# A nanobody against an ArnR1-like winged helix-turn-helix protein

The target was an ArnR1-like winged helix-turn-helix domain-containing protein.

Target sequence: MFKKKKIREAFDEIFKSGNEKKIKEMLEDYPWLLEEVSHEMNEVMVEEQQIIAALGVMEDELGGPTPIKDIILSLKVDFDIEKPEEEVVSTLQNLAKLDLVQKNTDGWSLTEEGGRICDDYLNNALEDFEV

Starting nanobody, numbered sequentially along the chain: QVQLQESGGGLVQAGGSLRLSCAASGSISDIDFMDWDRQAPGKQRELVATITRRGSTDYADSVKGRFTISRDNAKNTVYLQMNSLKPEDTAVYYCNARTFSLPYGLRNYWGQGTQVTVSS

Backbone model:
């Protein structure tokens, strides 16, 4: 049946929205999605945490909001990750929807919750991906 | 942290039945999905069955109609009822608990596995 393709397309939209509750509900309604999407989904989540961490490093160094160029530099220098600006901006916009970052006039900054995620990532992130 | 203990594996003749159990302990309120996977010698691990927190299920085509995953909330235990067993069902069967959260993604907790051997 072609319903699975339509459901997959709907999931991709919900996942882009960053709505954890709706993502969980859809995975619970259509558990076959788990096998199809889990690797891709986890890659996106690792990328989001890396961007949060890079932003946190730069906030400490600059003492204020971080321009996109400095976030990209931190990703490369501190995390050995090269990403196009367009992808990093798109990820930051999604993180803003989750109230983990905010856009300021002069750049980006972590919210209080984003700071907690940054600390968790820097302290414990590798353990979460190998089990 | 989630700990998983499988049981119920063994040797069974083709056409027979077997019931696997997976008892979960630790941070079980965080578990969103429980799976049974299997791995036969020389083959890749494959998903056999999934059950969600709300009780939705999914099965691999190779086991549909023969295997049933179920959950006992009082015992924090997930079962795999395996009927009409075939020699190709011979594998180590693993229980897997999965949690999902943003921004952490899917995390997996695996049991140590239980051997199922189906003789012809």
């Amino acid at each position: 049946m072609f319903k699975k393709k339509k459901i997959r397309e709907a999931f991709d939209e919900i996942f882009k929205s960053g709505n954890e509750k709706k993502i969980k509900e859809m995975l619970e309604d259509y558990p076959w999605l788990l096998e199809e999407v889990s690797h891709e989904m986890n890659e996106v989540m690792v990328e989001e945490q890396q961007i949060i961490a890079a932003l946190g490093v730069m906030e400490d160094e600059l003492g204020g909001p971080t321009p996109i160029k400095d976030i990209i530099l931190s990703l490369k220098v501190d995390f050995d990750i090269e990403k196009p600006e367009e992808e990093v901006v798109s990820t930051l916009q999604n993180l803003a929807k989750l109230d983990l970052v905010q856009k300021n006039t002069d750049g980006w900054s972590l919210t209080e919750e984003g700071g907690r995620i940054c600390d968790d990532y820097l302290n414990n992130a590798l353990e979460d991906f190998e089990v | 942290q989630v700990q998983l203990q499988e049981s119920g594996g063994g040797l069974v003749q083709a056409g027979g039945s077997l019931r696997l159990s997976c008892a979960a302990s630790g941070s079980i309120s965080d578990i969103d999905f429980m799976d049974w996977d299997r791995q036969a010698p020389g083959k890749q691990r494959e998903l056999v069955a999934t059950i969600t927190r709300r009780g939705s299920t999914d099965y691999a085509d190779s086991v549909k109609g023969r295997f049933t995953i179920s959950r006992d909330n009082a015992k924090n235990t997930v079962y795999l009822q395996m009927n009409s067993l075939k020699p190709e069902d011979t594998a180590v069967y693993y229980c897997n608990a999965r949690t999902f959260s943003l921004p952490y993604g899917l995390r997996n907790y695996w049991g140590q596995g239980t051997q199922v051997t189906v003789s012809s």

Every structure and binding effect described here was predicted by computation, and none was measured.

## Around the target's Lys24 and Glu28

We began in the nanobody's CDR1, with tryptophan in place of Asp32, and this mutant ranked far lower than the starting design. The aspartate had formed a salt bridge with the target's Lys24. With tryptophan, no reliable binding pose emerged, so there were no new contacts to inspect. Perhaps the lysine missed its acidic partner, or the large ring was hard to accommodate in these surroundings.

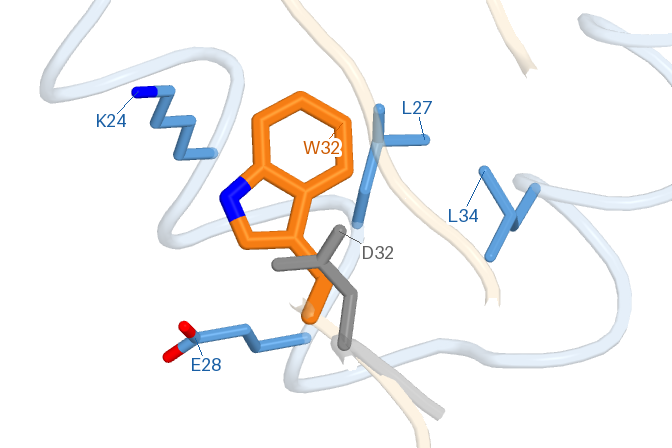
Tryptophan in place of Asp32 near target Lys24, Leu27, Glu28 and Leu34, with the old side chain gray, the new one orange and the target's residues blue. These views use one predicted model apiece and draw its polar contacts as dashes; the description keeps to bonds found in a majority of the models.

Asparagine in place of Ser56, in CDR2, was computed to be favorable. Serine had hydrogen-bonded to the backbone of the target's Glu28 and rested against its Pro31. Asparagine kept those contacts and added a hydrogen bond to the Glu28 side chain, so the longer reach of its amide plausibly accounted for the gain. This mutant became the baseline, the design on which further mutations were made.

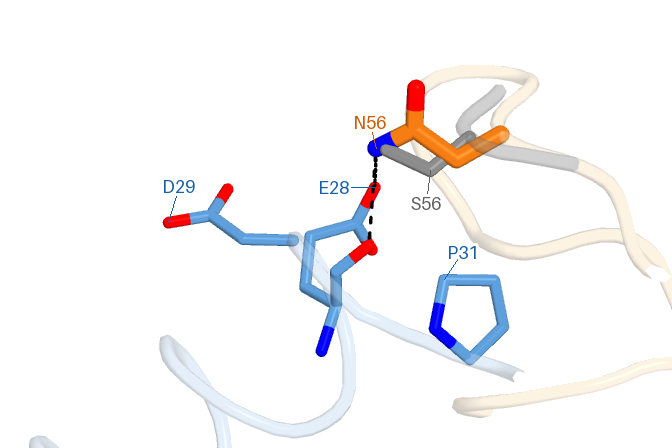
Asparagine in place of Ser56, with target Glu28, Asp29 and Pro31.

The next mutant combined tryptophan in place of Asp32, histidine in place of Arg54 in CDR2, and arginine in place of Pro103 in CDR3. It ranked far lower. In the baseline, Asp32 only grazed the target's Lys24, Arg54 made salt bridges with target Glu28 and Asp29, and Pro103 lay against target Leu100 and Ile117 while its backbone hydrogen-bonded to Gln49. The mutant could not be placed on the target with confidence, and this result alone could not tell us which mutation was responsible.

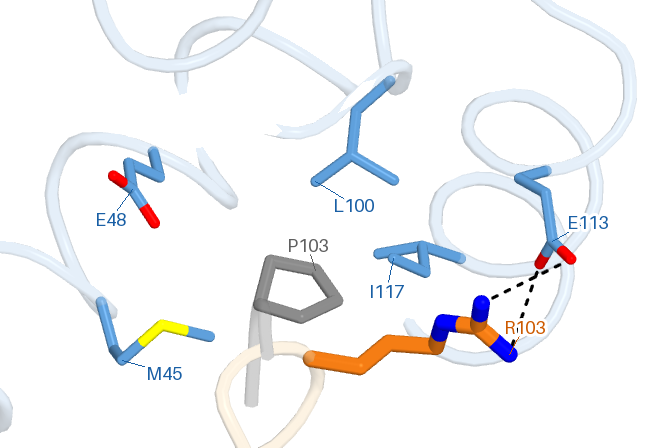
Arginine in place of Pro103, with target Met45, Glu48, Leu100, Glu113 and Ile117.

Tryptophan in place of Asp32, now tried alone on the Asn56 baseline, was computed to be strongly unfavorable. Again there was no dependable pose, so this mutation could by itself have caused the preceding drop. Since the aspartate hardly reached the target's Lys24 in this baseline, a broken salt bridge seemed an incomplete explanation.

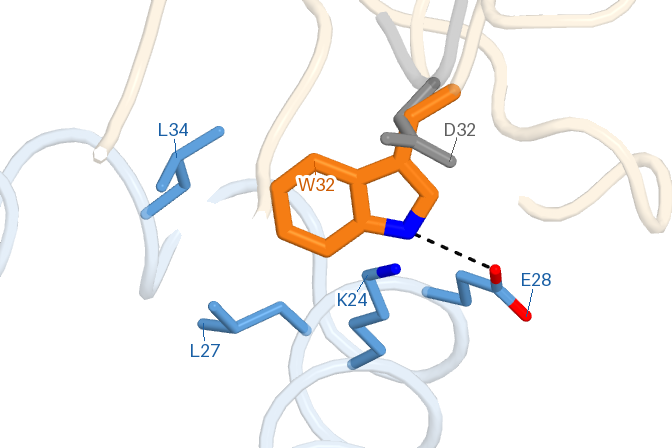
Tryptophan in place of Asp32, with target Lys24, Leu27, Glu28 and Leu34.

With only histidine in place of Arg54, the ranking stayed about level. Arginine's salt bridges to the target's Glu28 and Asp29 disappeared, but histidine kept the packing and the backbone hydrogen bond with Glu28 and also bonded to its side chain. Apparently a neutral polar contact could stand in for the charge here. With nothing gained, the baseline kept Arg54.

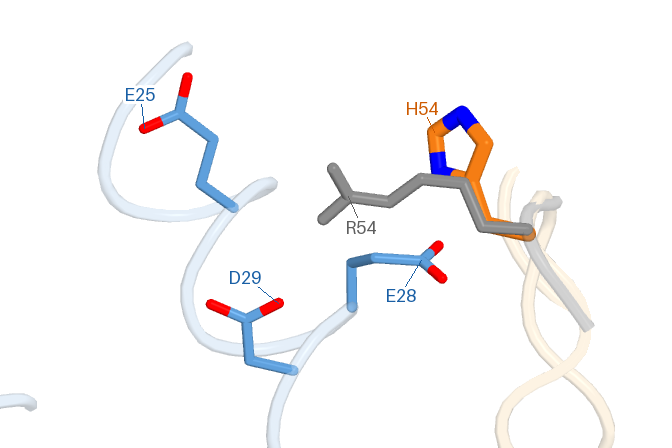
Histidine in place of Arg54, with target Glu25, Glu28 and Asp29.

Further along CDR2, tyrosine in place of Asp58 was computed to be roughly neutral. Both side chains leaned on the target's Pro31 and Trp32. Aromatic rings often stack well against such residues, but this one found no new partner, and the mutation was not kept.

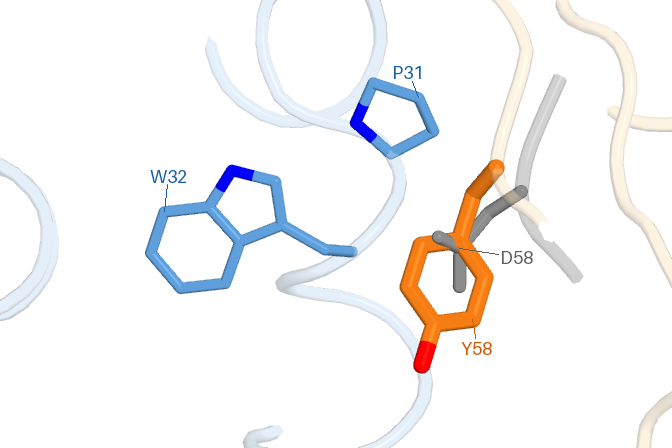
Tyrosine in place of Asp58, with target Pro31 and Trp32.

## The CDR3 loop and the CDR2 turn

Phenylalanine in place of Leu106, in CDR3, ranked about the same as the baseline. Leucine had sat against Leu34, Ser38 and Met41 along a target helix. The ring covered those, extended to Leu27 and Asn42, and came with a backbone hydrogen bond to Asn42. Meanwhile, the nanobody's Phe100 lost touch with target Glu20. The gains and the loss may have offset each other, and Leu106 stayed.

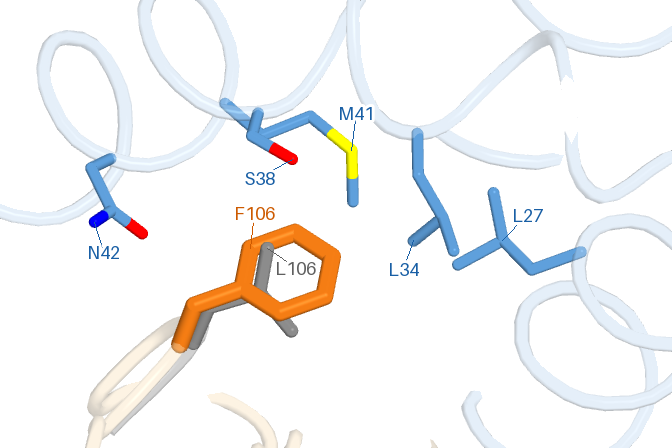
Phenylalanine in place of Leu106, with target Leu27, Leu34, Ser38, Met41 and Asn42.

Arginine in place of Gly55, back in CDR2, was computed to be unfavorable. Glycine had just brushed the target's Glu28, and arginine made no lasting contact with the target despite the acidic residues in that region. The contacts did not explain the drop. One possibility was that the turn relied on backbone angles that suit glycine.

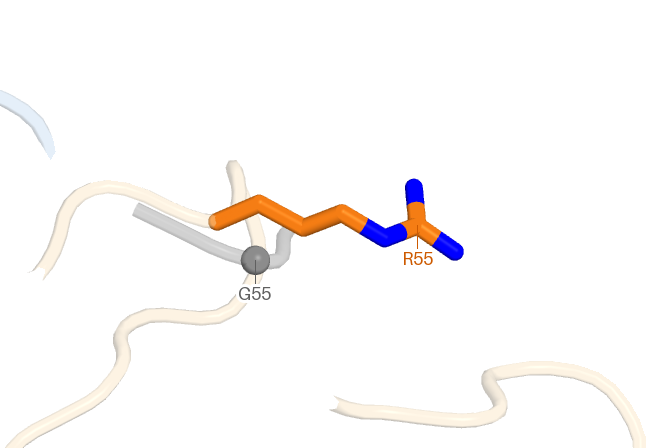
Arginine in place of Gly55, with no target residue close enough to be drawn.

The mutant with leucine in place of Ser101, in CDR3, ranked far lower. Serine had only skimmed the target's Glu20, and leucine came just within reach of Met45 and Gln49, but the nanobody's whole pose moved. Its Phe100 lost the backbone hydrogen bond to target Lys24 and the packing on Met41, and its Arg98 left target Leu34. New contacts from Phe100 to target Leu27 and from Pro103 to target Glu48 evidently did not compensate. A residue that hardly touched the target may thus have helped position its neighbors.

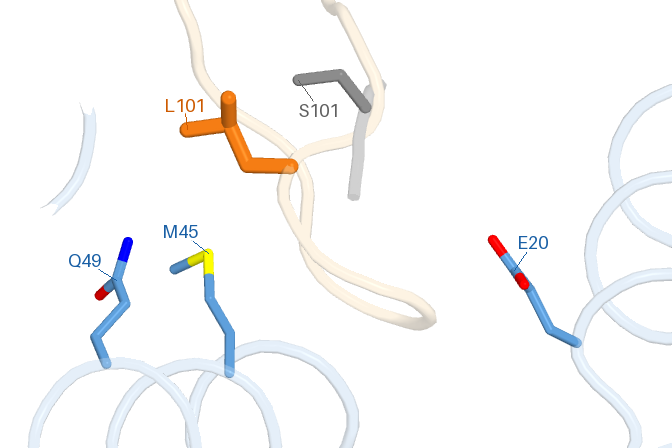
Leucine in place of Ser101, with target Glu20, Met45 and Gln49.

One position along, methionine in place of Leu102 left the ranking essentially unchanged. Leucine had nestled among the target's Gly18, Glu20, Ile23, Met45 and Leu98, with a backbone hydrogen bond to Glu20. Methionine, similarly sized and also hydrophobic, preserved all of this except the contact with Ile23. The baseline retained leucine.

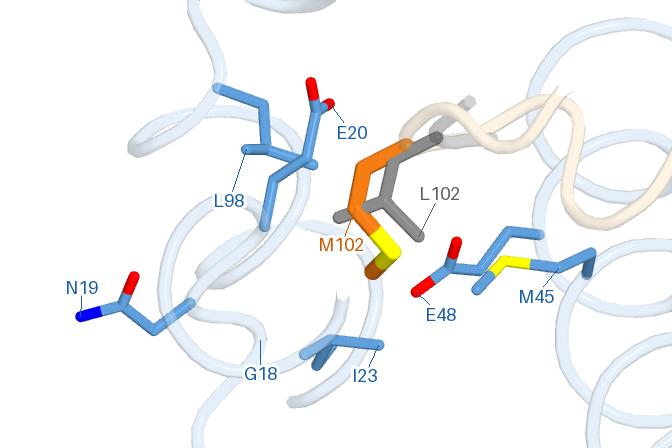
Methionine in place of Leu102, with target Gly18, Asn19, Glu20, Ile23, Met45, Glu48 and Leu98.

Proline in place of Leu102 was computed to be highly unfavorable, and it yielded no trustworthy pose. Proline has no backbone NH to donate, restricts the loop's shape and reaches less far than leucine or methionine. Any of these could have disrupted the hydrogen bond to the target's Glu20 and the packing around it.

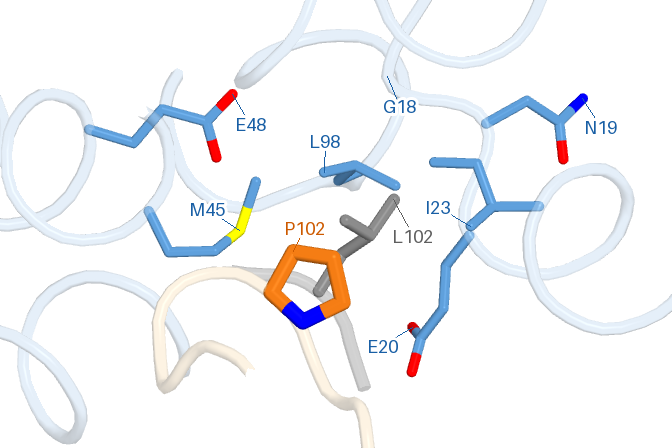
Proline in place of Leu102, with target Gly18, Asn19, Glu20, Ile23, Met45, Glu48 and Leu98.

## The aromatic contacts and the CDR3 tip

In CDR1, tyrosine in place of Phe33 ranked alongside the baseline. Either ring lay against the target's Leu27 and Leu34, and the added hydroxyl made no new bond. The ring seemed to be doing the work, and Phe33 was left in place.

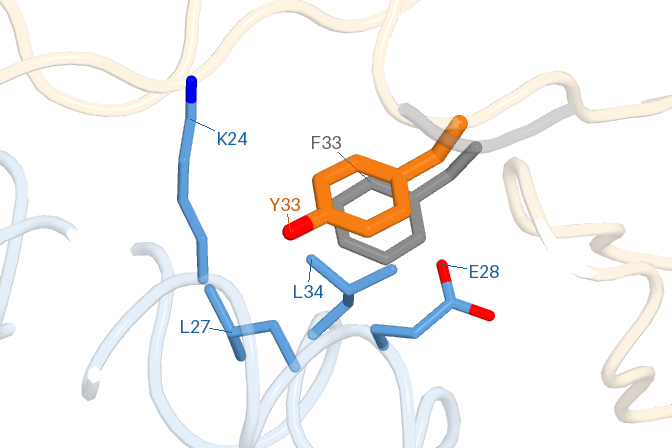
Tyrosine in place of Phe33, with target Lys24, Leu27, Glu28 and Leu34.

Tryptophan in place of Phe100, in CDR3, ranked lower. Like phenylalanine, it contacted the target's Glu20, Ile23, Lys24 and Met41 and held the backbone hydrogen bond to Lys24. However, the nanobody's Leu106 came away from target Ser38. The larger ring may have crowded the loop without reaching anything new.

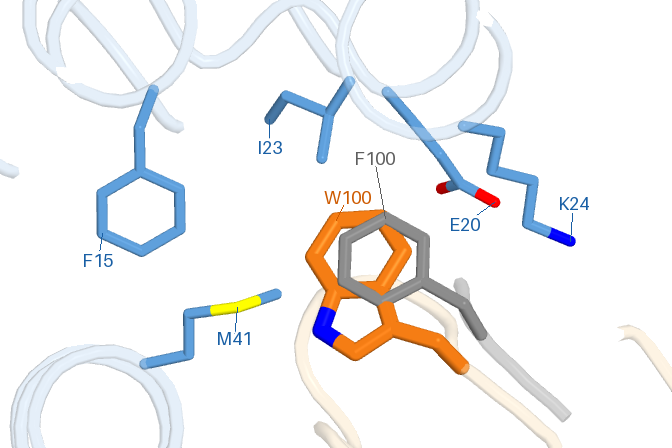
Tryptophan in place of Phe100, with target Phe15, Glu20, Ile23, Lys24 and Met41.

Arginine in place of Pro103, this time on its own, was computed to be favorable. Proline's contacts with the target's Gln49 and Ile117 gave way to a salt bridge with target Asp99 and a hydrogen bond to the backbone of target Leu98, while packing on Leu100 persisted. The nanobody's Tyr104 switched its hydrogen bond from target Asp120 to Glu113, and its Phe100 and Leu102 lost contact with Glu20 and Met45, respectively. A long, positive side chain probably suited this target loop, with its acidic residue and accessible backbone. Arg103 joined Asn56 in the baseline.

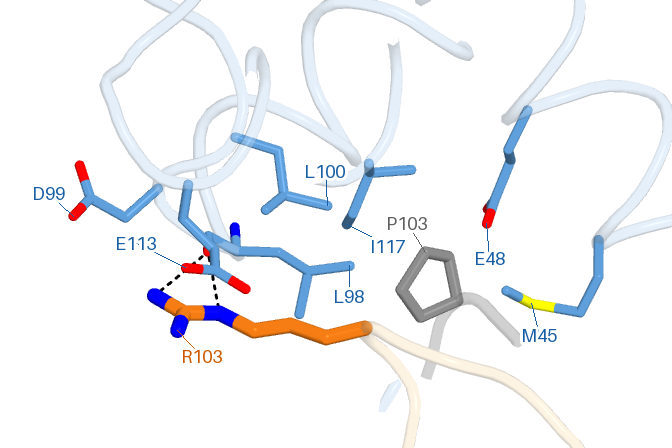
Arginine in place of Pro103, with target Met45, Glu48, Leu98, Asp99, Leu100, Glu113 and Ile117.

Then came a mutant with tryptophan in place of Asp32, aspartate in place of Thr99 and tyrosine in place of Phe100, and it ranked higher. In this baseline, Asp32 had been salt-bridged to the target's Lys24, while Thr99 made no consistent contact. Now the nanobody's Asp99 paired with that lysine, and its Trp32 spread across target Lys24, Leu27, Glu28 and Leu34, hydrogen-bonding to the Lys24 backbone. Tyr100 kept phenylalanine's contacts with Ile23 and Met41 and the backbone bond to Lys24, but no longer packed against Phe15 or Lys24.

The hydrogen bonds from CDR2 to the target's Glu28 also rearranged, with a net loss, and the nanobody's Arg53 came near the like-charged Lys24. Why was tryptophan acceptable now? A reasonable inference was that the new aspartate took over the lysine, freeing position 32 for packing. But Tyr100 and Arg103 were also present, and no mutant separated these effects. All three mutations were carried forward.

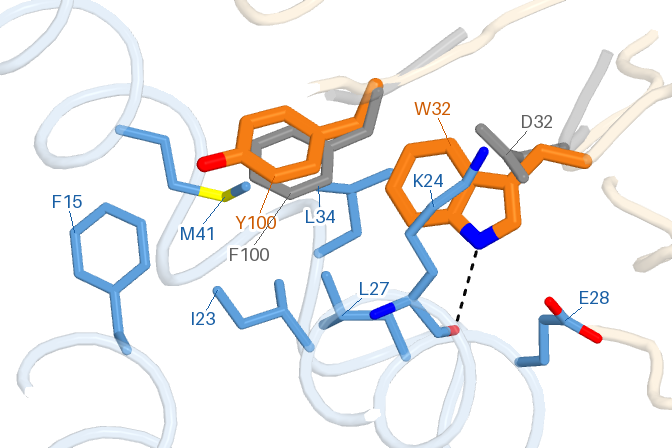
Tyrosine in place of Phe100 and tryptophan in place of Asp32, with target Phe15, Ile23, Lys24, Leu27, Glu28, Leu34 and Met41.

Serine in place of Phe33 ranked far below this baseline. The ring had been covering the target's Leu27, Glu28, Pro31 and Leu34, and without it no convincing pose was found. Since tyrosine had been tolerated earlier, the likely problem was that a small polar side chain could not cover this largely hydrophobic patch.

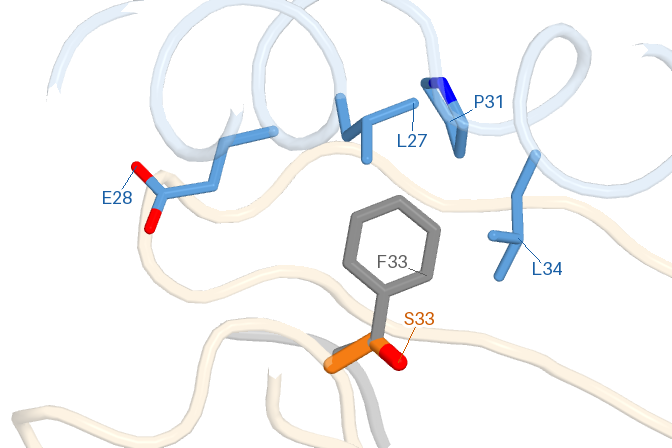
Serine in place of Phe33, with target Leu27, Glu28, Pro31 and Leu34.

## The interface as a whole

The best design carried Trp32, Asn56, Asp99, Tyr100 and Arg103. It ranked far higher than the starting nanobody, and its interface was predicted with confidence.

Its sequence: QVQLQESGGGLVQAGGSLRLSCAASGSISDIWFMDWDRQAPGKQRELVATITRRGNTDYADSVKGRFTISRDNAKNTVYLQMNSLKPEDTAVYYCNARDYSLRYGLRNYWGQGTQVTVSS

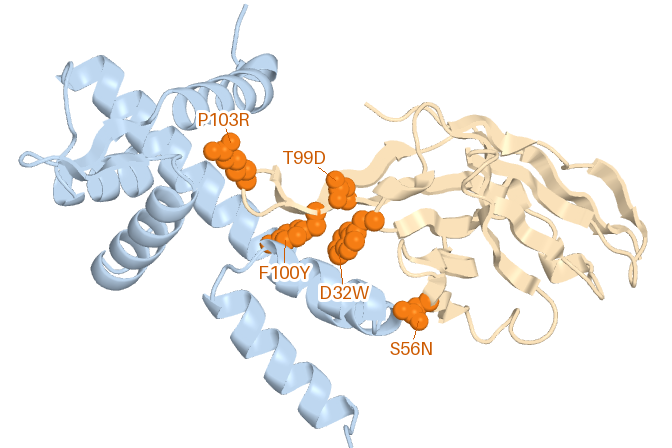
The whole final complex, with the target pale blue, the nanobody pale orange and the side chains that differ from the start as orange spheres.

So what did this target want? The predictions favored hydrophobic cover for its Ile23, Leu27, Leu34 and Met41. On the nanobody, that meant an aromatic ring at 33, phenylalanine or tyrosine at 100, and leucine or phenylalanine at 106. Leucine or methionine suited 102, where the backbone bonded to target Glu20.

Around that core, the predictions favored well-placed polar groups: asparagine at 56 beside target Glu28, arginine at 103 against the target's Leu98 to Leu100 loop, and an acidic partner for target Lys24. Positions 54 and 58 accepted the alternatives tried without benefit. Tryptophan at 32 was favored only in a design that also had Asp99, Tyr100 and Arg103.

The predictions argued against introducing that tryptophan alone, and against serine at 33, tryptophan at 100 and proline at 102. They also favored leaving Gly55 and Ser101 small, since larger replacements ranked lower even though those residues scarcely met the target.